Designing a minibinder against a MarR-type protein from Alcaligenaceae

A small hydrophobic patch surrounded by charges poses an awkward chemical problem: a binder has to cover the greasy side chains while accommodating charged neighbours that are already well solvated by water. The target here, an HTH marR-type domain-containing protein from Alcaligenaceae, presented such a site, with two valines and an alanine on a helix and several arginines and glutamates nearby.

The target sequence was: MSSKRRPFFYIHQLEQLVRLQLESTLNPLGITAGQYMILSLISRHEPISSAELSRLVKITAQSMGEFIKYLERKDWILRREDPGNKRVLLIETTVAGRVLLRQCEQEVDNLEKEFFKSVSAQEMTLLEGILKKLSAGQH

The starting binder, 79 residues long, was: SVDPEGLTKEEVEKLAEEIEELIEEVKEFAEETKNEDKKKIAKALVEVVIDAKIALLQGKSRRAKRGYEEAKVVLKRLQ

Folding the sequences together gives this model.
């Protein structure tokens, strides 16, 4: 890929750059980008089971279990039995978890403003449309 | 009589006052602390305590009370 016009090369390079910047931004808060994404999904969907979270993120139940265990150890989430089905554990954020999540969101907002500073508002609208189109095409 | 799922009107009014007092207490800590990390945490905590106030206004009294009690613990850890 020494050729400078291949879109997949730029997508790959940008993904690596974004991941590195997210980790640099979030590591001081004690959370990885993946853990941030999971905590955010829990906050939006709580109360929610580990199985349902696995389906939303499309990762294995084992991998999701590892995320949940870490977040629980940090006291950012708690688990409780579903009153209607005691075999199911429901997950909710704690106040500490929601405080941490708001800090993450603020830092990510700052990162995005800097990352996209050379991109006009019109260009951002076009980019978002293209990304949504590509994402929907993968159903 | 007391609703088993919620608080009495008097208890809701008292909780609302306590939530407002906690919001002001967290704001004061955020303004006075010289620790920048603690200041950022406190500012985020104000937002979360406001969520408890909103939950109370929506009639979600148990969620509001739980959020209020948890927020007091978080503030105490900051201090």
């Amino acid at each position: 890929m020494s050729s400078k016009r291949r879109p997949f090369f730029y997508i790959h390079q940008l993904e690596q750059l974004v991941r590195l910047q997210l980790e640099s931004t979030l590591n001081p808060l004690g959370i990885t980008a993946g853990q941030y994404m999971i905590l955010s999904l829990i906050s939006r969907h709580e109360p929610i089971s580990s199985a349902e979270l696995s389906r939303l993120v499309k990762i294995t139940a084992q991998s999701m279990g590892e995320f949940i265990k870490y977040l629980e150890r940090k006291d950012w989430i708690l688990r409780r039995e579903d009153p209607g089905n005691k075999r199911v554990l429901l997950i909710e954020t704690t106040v500490a978890g929601r405080v941490l999540l708001r800090q993450c969101e603020q830092e990510v907002d700052n990162l995005e403003k800097e990352f996209f500073k050379s991109v006009s508002a019109q260009e951002m609208t076009l980019l978002e449309g293209i990304l949504k189109k590509l994402s929907a095409g993968q159903h | 009589s007391v609703d088993p799922e919620g608080l009495t009107k008097e208890e809701v009014e008292k909780l609302a006052e306590e939530i407002e007092e906690l919001i002001e207490e967290v704001k004061e800590f955020a303004e006075e602390t010289k620790n920048e990390d603690k200041k950022k945490i406190a500012k985020a905590l104000v937002e979360v305590v406001i969520d408890a106030k909103i939950a109370l206004l929506q009639g979600k009294s148990r969620r509001a009370k739980r959020g209020y009690e948890e927020a007091k613990v978080v503030l105490k850890r900051l201090q």

All structures and binding outcomes described here are computational predictions, not experimental measurements.

The binder initially met the target with its second and third helices. On helix 2, Ala44 and Leu45 rested against target Val99, and Val48 lay against target Val95, Arg98 and Val99. Binder Glu47 touched target Arg102, with which binder Asp51 formed a salt bridge. On helix 3, Arg63 and Arg66 paired with target Glu46 and Glu92, respectively, although Arg63 also sat near the like charge of target Arg98. Binder Glu70 contacted target Val95 and hydrogen-bonded to its backbone, while binder Val74 covered target Val95 and Ala96. Each trial made one mutation in the current lead, which at first was this design, and was judged against it.

Trial 1, E70R, was expected to hurt badly. The glutamate had hydrogen-bonded to the backbone of target Val95, and with arginine the model could no longer place the binder reliably. A carboxylate can accept a hydrogen bond from a backbone NH, whereas arginine cannot, so the mutation probably removed an anchor.

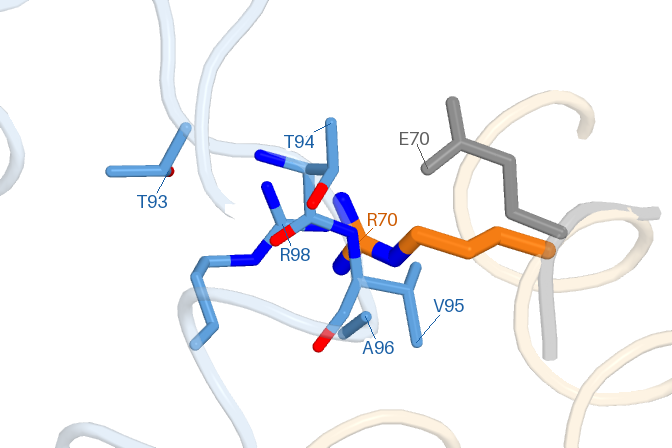
E70R is overlaid on the earlier design's pose near target Thr94, Val95 and Arg98, with the old side chain gray, the new one orange and target residues blue. The close-ups each come from a single predicted structure, whose polar contacts are dashed; some don't hold up in repeat predictions, and the text doesn't count them.

In trial 2, A44V was expected to hurt. Alanine had sat against target Val99, but the valine variant had no dependable bound structure. Valine branches at its beta carbon and suits a helix less well than alanine, which may have outweighed any benefit from its extra hydrophobic surface.

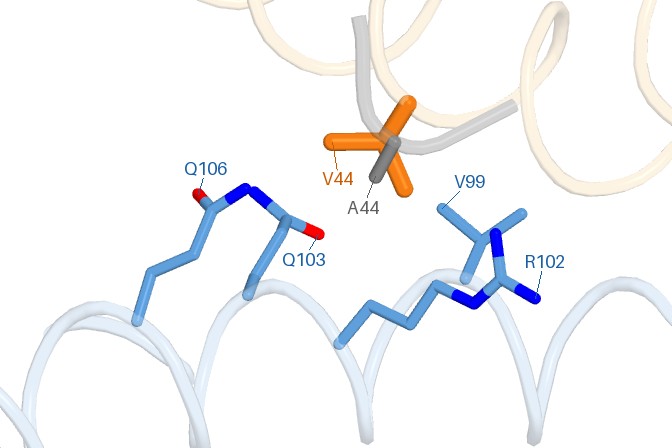
A44V is shown with target Val99, Arg102, Gln103 and Gln106.

Trial 3 introduced V48I, and this too was expected to hurt. Binder Val48 had fitted against target Val95, Arg98 and Val99, and adding a single carbon left the binding mode uncertain. That suggested a snug space, although there was no trustworthy structure in which to confirm a clash.

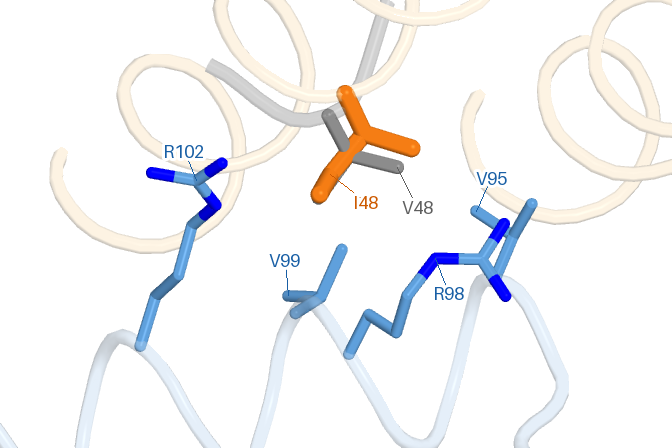
V48I appears among target Val95, Arg98, Val99 and Arg102.

V74Y, in trial 4, was expected to help a great deal. Valine had reached target Val95 and Ala96; tyrosine kept both and extended to Val99. Its broad ring likely shielded more of the hydrophobic patch from water. This variant became the current lead.

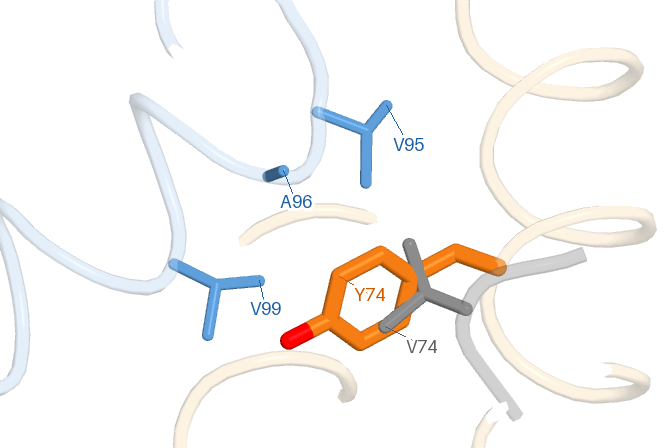
V74Y is shown beside target Val95, Ala96 and Val99.

Trial 5 changed the same position with Y74I, which was expected to hurt severely. Where tyrosine had spanned target Val95, Ala96 and Val99, isoleucine gave no convincing docked arrangement. With both valine and isoleucine faring much worse than tyrosine, the ring's reach and shape seemed to matter more than hydrophobicity alone. Tyr74 stayed.

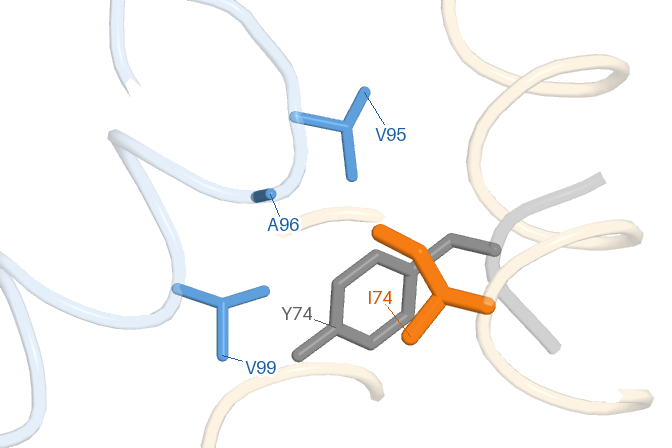
Y74I is drawn with target Val95, Ala96 and Val99.

For trial 6, R66Q was expected to make little difference. In the current lead, binder Arg66 formed a salt bridge with target Glu92 but also lay close to target Arg80. Glutamine made no lasting contact with the target. Losing an attraction and a repulsion together may have roughly cancelled out, and the mutation was not kept.

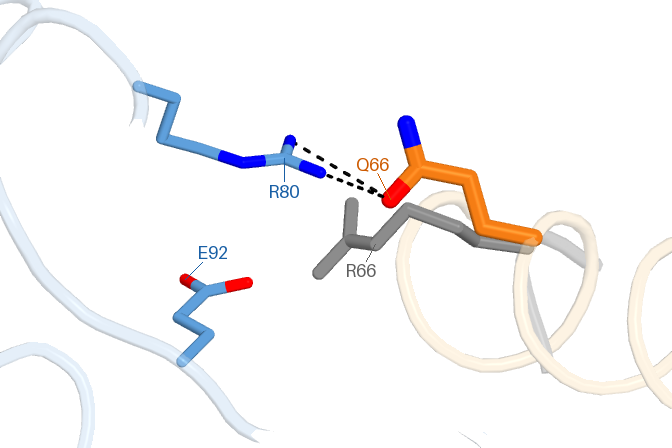
R66Q appears with target Arg80 and Glu92.

Next came G67A in trial 7, a mutation expected to help. Glycine and alanine both only grazed target Val95 and Arg98, so the contacts did not explain the gain. One plausible reason was that alanine, a much better helix former, steadied helix 3 near binder Glu70 and Tyr74. The current lead now carried both V74Y and G67A.

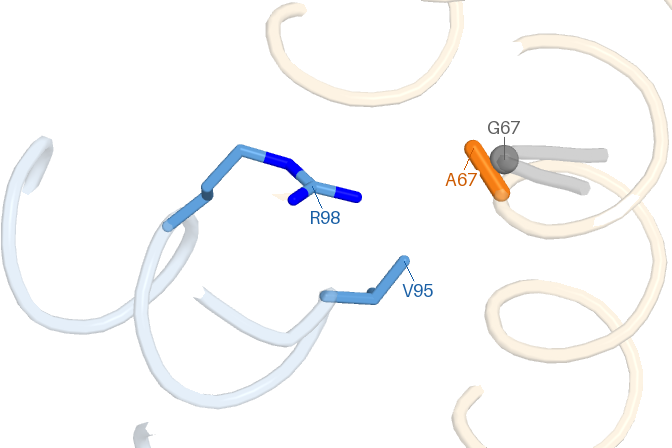
G67A is shown near target Val95 and Arg98.

Trial 8 tested D51Y, and it was expected to hurt. The aspartate's salt bridge to target Arg102 gave way to a glancing touch from tyrosine. Binder Glu47 picked up a salt bridge to that arginine, and binder Arg63 was no longer close to target Arg98, but binder Ala44 lost its contact with target Val99. Apparently the rearranged charges did not make up for the original pairing and packing.

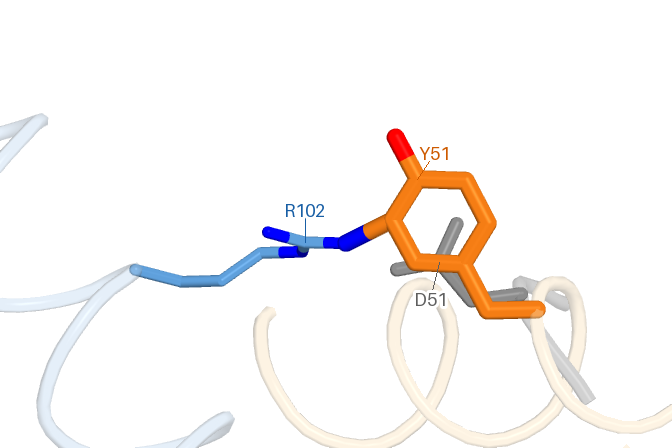
D51Y is drawn next to target Arg102.

R66V, in trial 9, was expected to neither help nor hurt. By this stage binder Arg66 lay against target Arg80, a like charge, and no longer bridged to Glu92. Valine had no persistent partner, while binder Arg62 came close to target Arg80 instead. Together with the glutamine result, this suggested that position 66 contributed little overall. The arginine was retained.

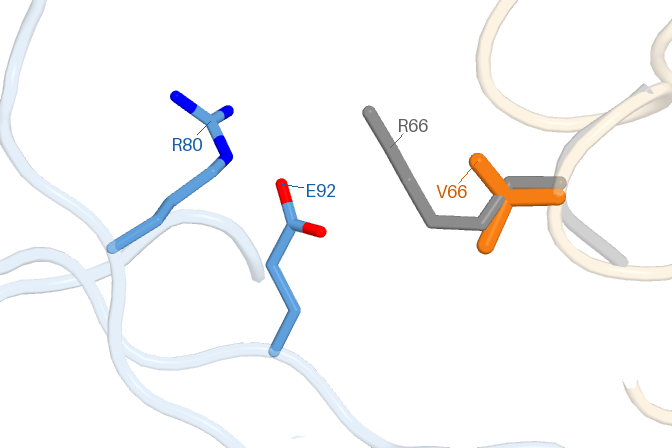
R66V is shown with target Arg80 and Glu92.

In trial 10, A71L was expected to hurt substantially. Leucine still touched target Val95, as alanine had, but the interface suffered elsewhere. Binder Ala44 came off target Val99, binder Val48 came off target Val95, and binder Glu70 lost its backbone hydrogen bond. The larger side chain probably acted as a wedge, keeping its own contact while holding its neighbours away from theirs.

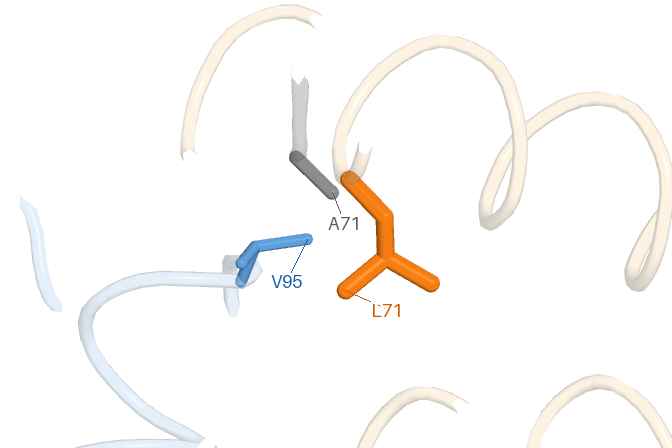
A71L appears beside target Val95.

Trial 11 brought A44Y, with no appreciable change expected in binding. Tyrosine exchanged the alanine's contact with target Val99 for contacts with Arg102 and Gln103. Binder Glu47 also gained a salt bridge to target Arg102, and binder Glu70 came against target Thr94. There was evidently room for a large residue, but the added contacts brought no net predicted benefit, and Ala44 remained.

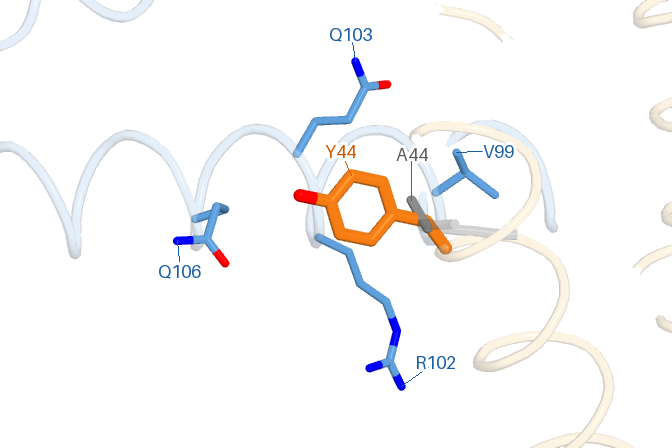
A44Y is drawn with target Val99, Arg102, Gln103 and Gln106.

A44P followed in trial 12 and was expected to hurt. Proline kept the contact with target Val99 and added Gln103, yet binder Tyr74 no longer reached Val99. Proline lacks the backbone NH needed for helical hydrogen bonding, so it may have distorted helix 2 enough to shift how the binder sat.

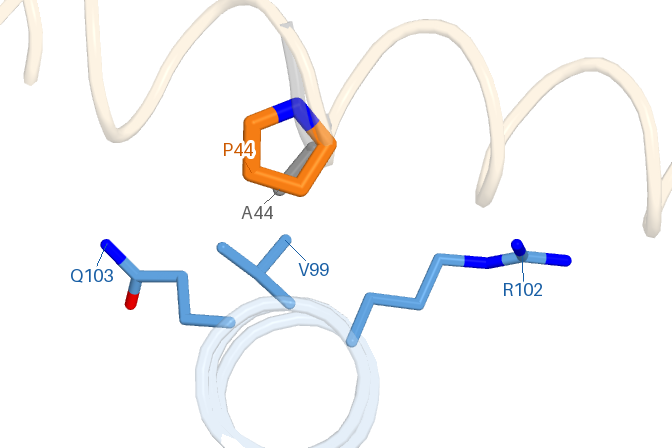
A44P is shown near target Val99, Arg102 and Gln103.

Trial 13, A71G, was expected to leave binding much as it was. The alanine's packing against target Val95 dwindled to a faint touch, and binder Arg62 approached target Arg80. Set beside the leucine result, this implied that staying small mattered more at position 71 than making the contact. The current lead was unchanged.

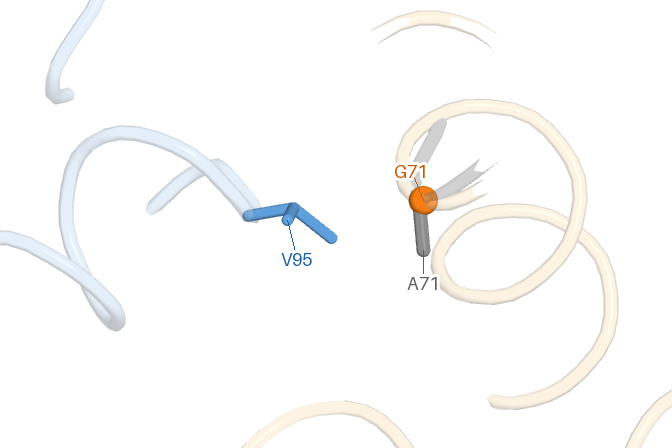
A71G is drawn beside target Val95.

The mutation in trial 14 was E47A, and its expected effect was about neutral. Alanine lay against target Arg102 just as glutamate had. Since binder Asp51 already supplied a salt bridge to that arginine, a second carboxylate was probably dispensable. The mutation was not carried forward.

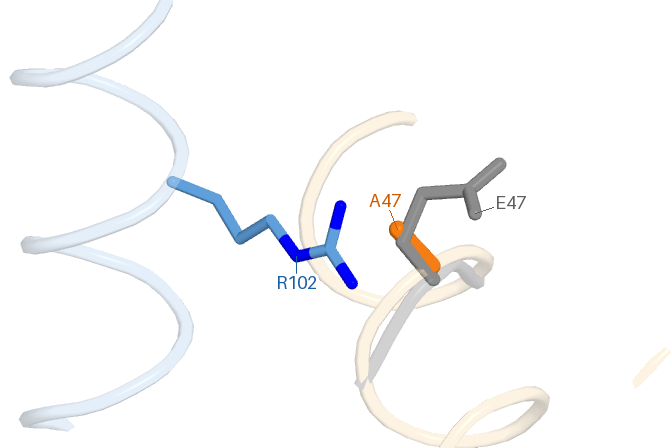
E47A appears with target Arg102.

L45R, in trial 15, was expected to hurt greatly. Leucine had pressed against target Val99, and the arginine variant could not be docked with any certainty. The likely cost was that of putting a strongly hydrated charge against a nonpolar surface, perhaps along with disturbed packing inside the binder.

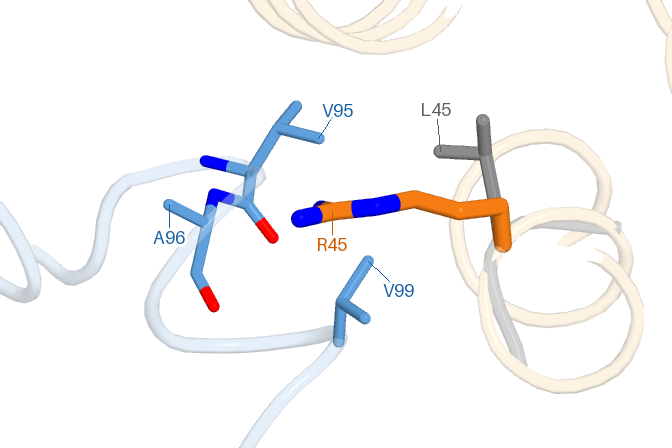
L45R is overlaid on the earlier design's pose near target Val95, Ala96 and Val99.

Trial 16 made the mutation E5G, which was expected to have essentially no effect. This position lay in a binder loop, and neither glutamate nor glycine held a contact with the target, consistent with the neutral result. Glu5 was kept.

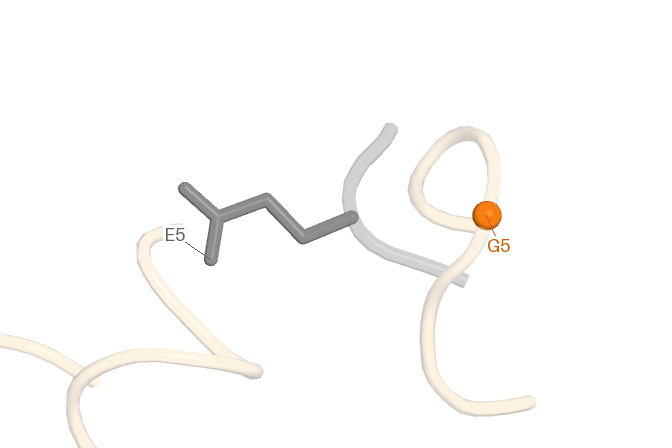
E5G is shown with the old binder laid onto the new pose and no target residue near enough to draw.

In trial 17, E70N was expected to hurt sharply. Asparagine still lay against target Val95, but the hydrogen bond to its backbone was gone. Although asparagine can accept hydrogen bonds, it is neutral and one carbon shorter than glutamate. With the arginine result, this pointed to a need for a strong acceptor with enough reach.

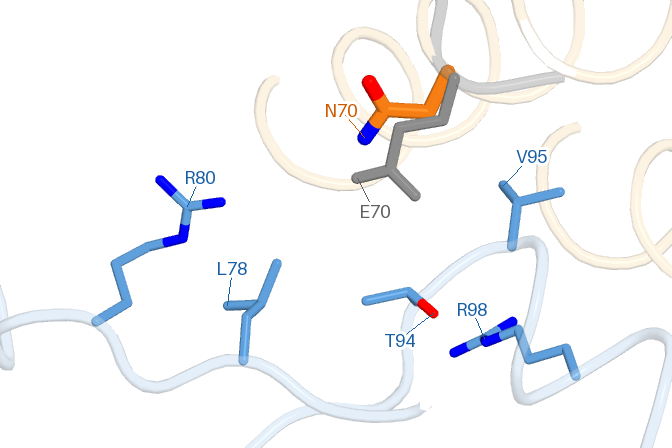
E70N appears among target Leu78, Arg80, Thr94, Val95 and Arg98.

Trial 18 was A44G, a mutation expected to hurt a great deal. Alanine's contact with target Val99 was reduced to a light brush against Val99 and Arg102. Glycine probably cost both packing and helix stability. Helix preference offered one reading of the whole series at this position: valine, proline and glycine all sit less comfortably in a helix than alanine, while tyrosine may have offset its own lower preference with new contacts.

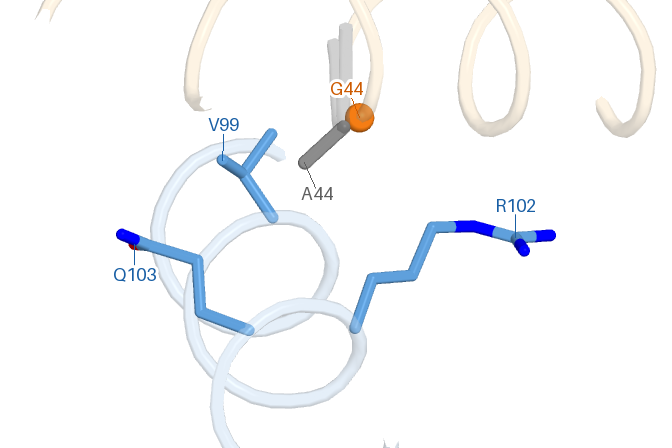
A44G is drawn with target Val99, Arg102 and Gln103.

The best design overall was the one from trial 7, carrying V74Y and G67A. Its predicted binding was far better than that of the starting design, and its interface was modelled with confidence.

Its sequence was: SVDPEGLTKEEVEKLAEEIEELIEEVKEFAEETKNEDKKKIAKALVEVVIDAKIALLQGKSRRAKRAYEEAKVYLKRLQ

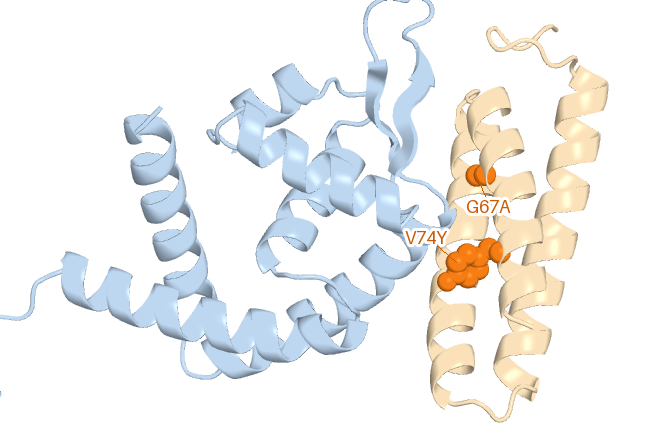
The whole final complex is shown with the target pale blue, the binder pale orange and the side chains changed by V74Y and G67A as orange spheres.

Against this target, the predictions favored a close-fitting cover over its Val95, Ala96 and Val99. On the binder, that meant a broad aromatic tyrosine at 74, a hydrophobic leucine at 45, a compact valine at 48 and a small residue at 71. Alanine was preferred to glycine at 67 and served well at 44, where tyrosine was also tolerated. The favored polar anchors were a glutamate at 70 to reach the backbone of target Val95 and an aspartate at 51 to pair with target Arg102. Binder Arg63 kept its salt bridge to target Glu46, but its importance was never tested, while positions 5, 47 and 66 accepted the replacements tried.

The predictions argued against extra bulk at 48 or 71, arginine at 45, a beta-branched residue in place of Tyr74, valine, proline or glycine at 44, and giving up the carboxylate at 51 or, especially, at 70.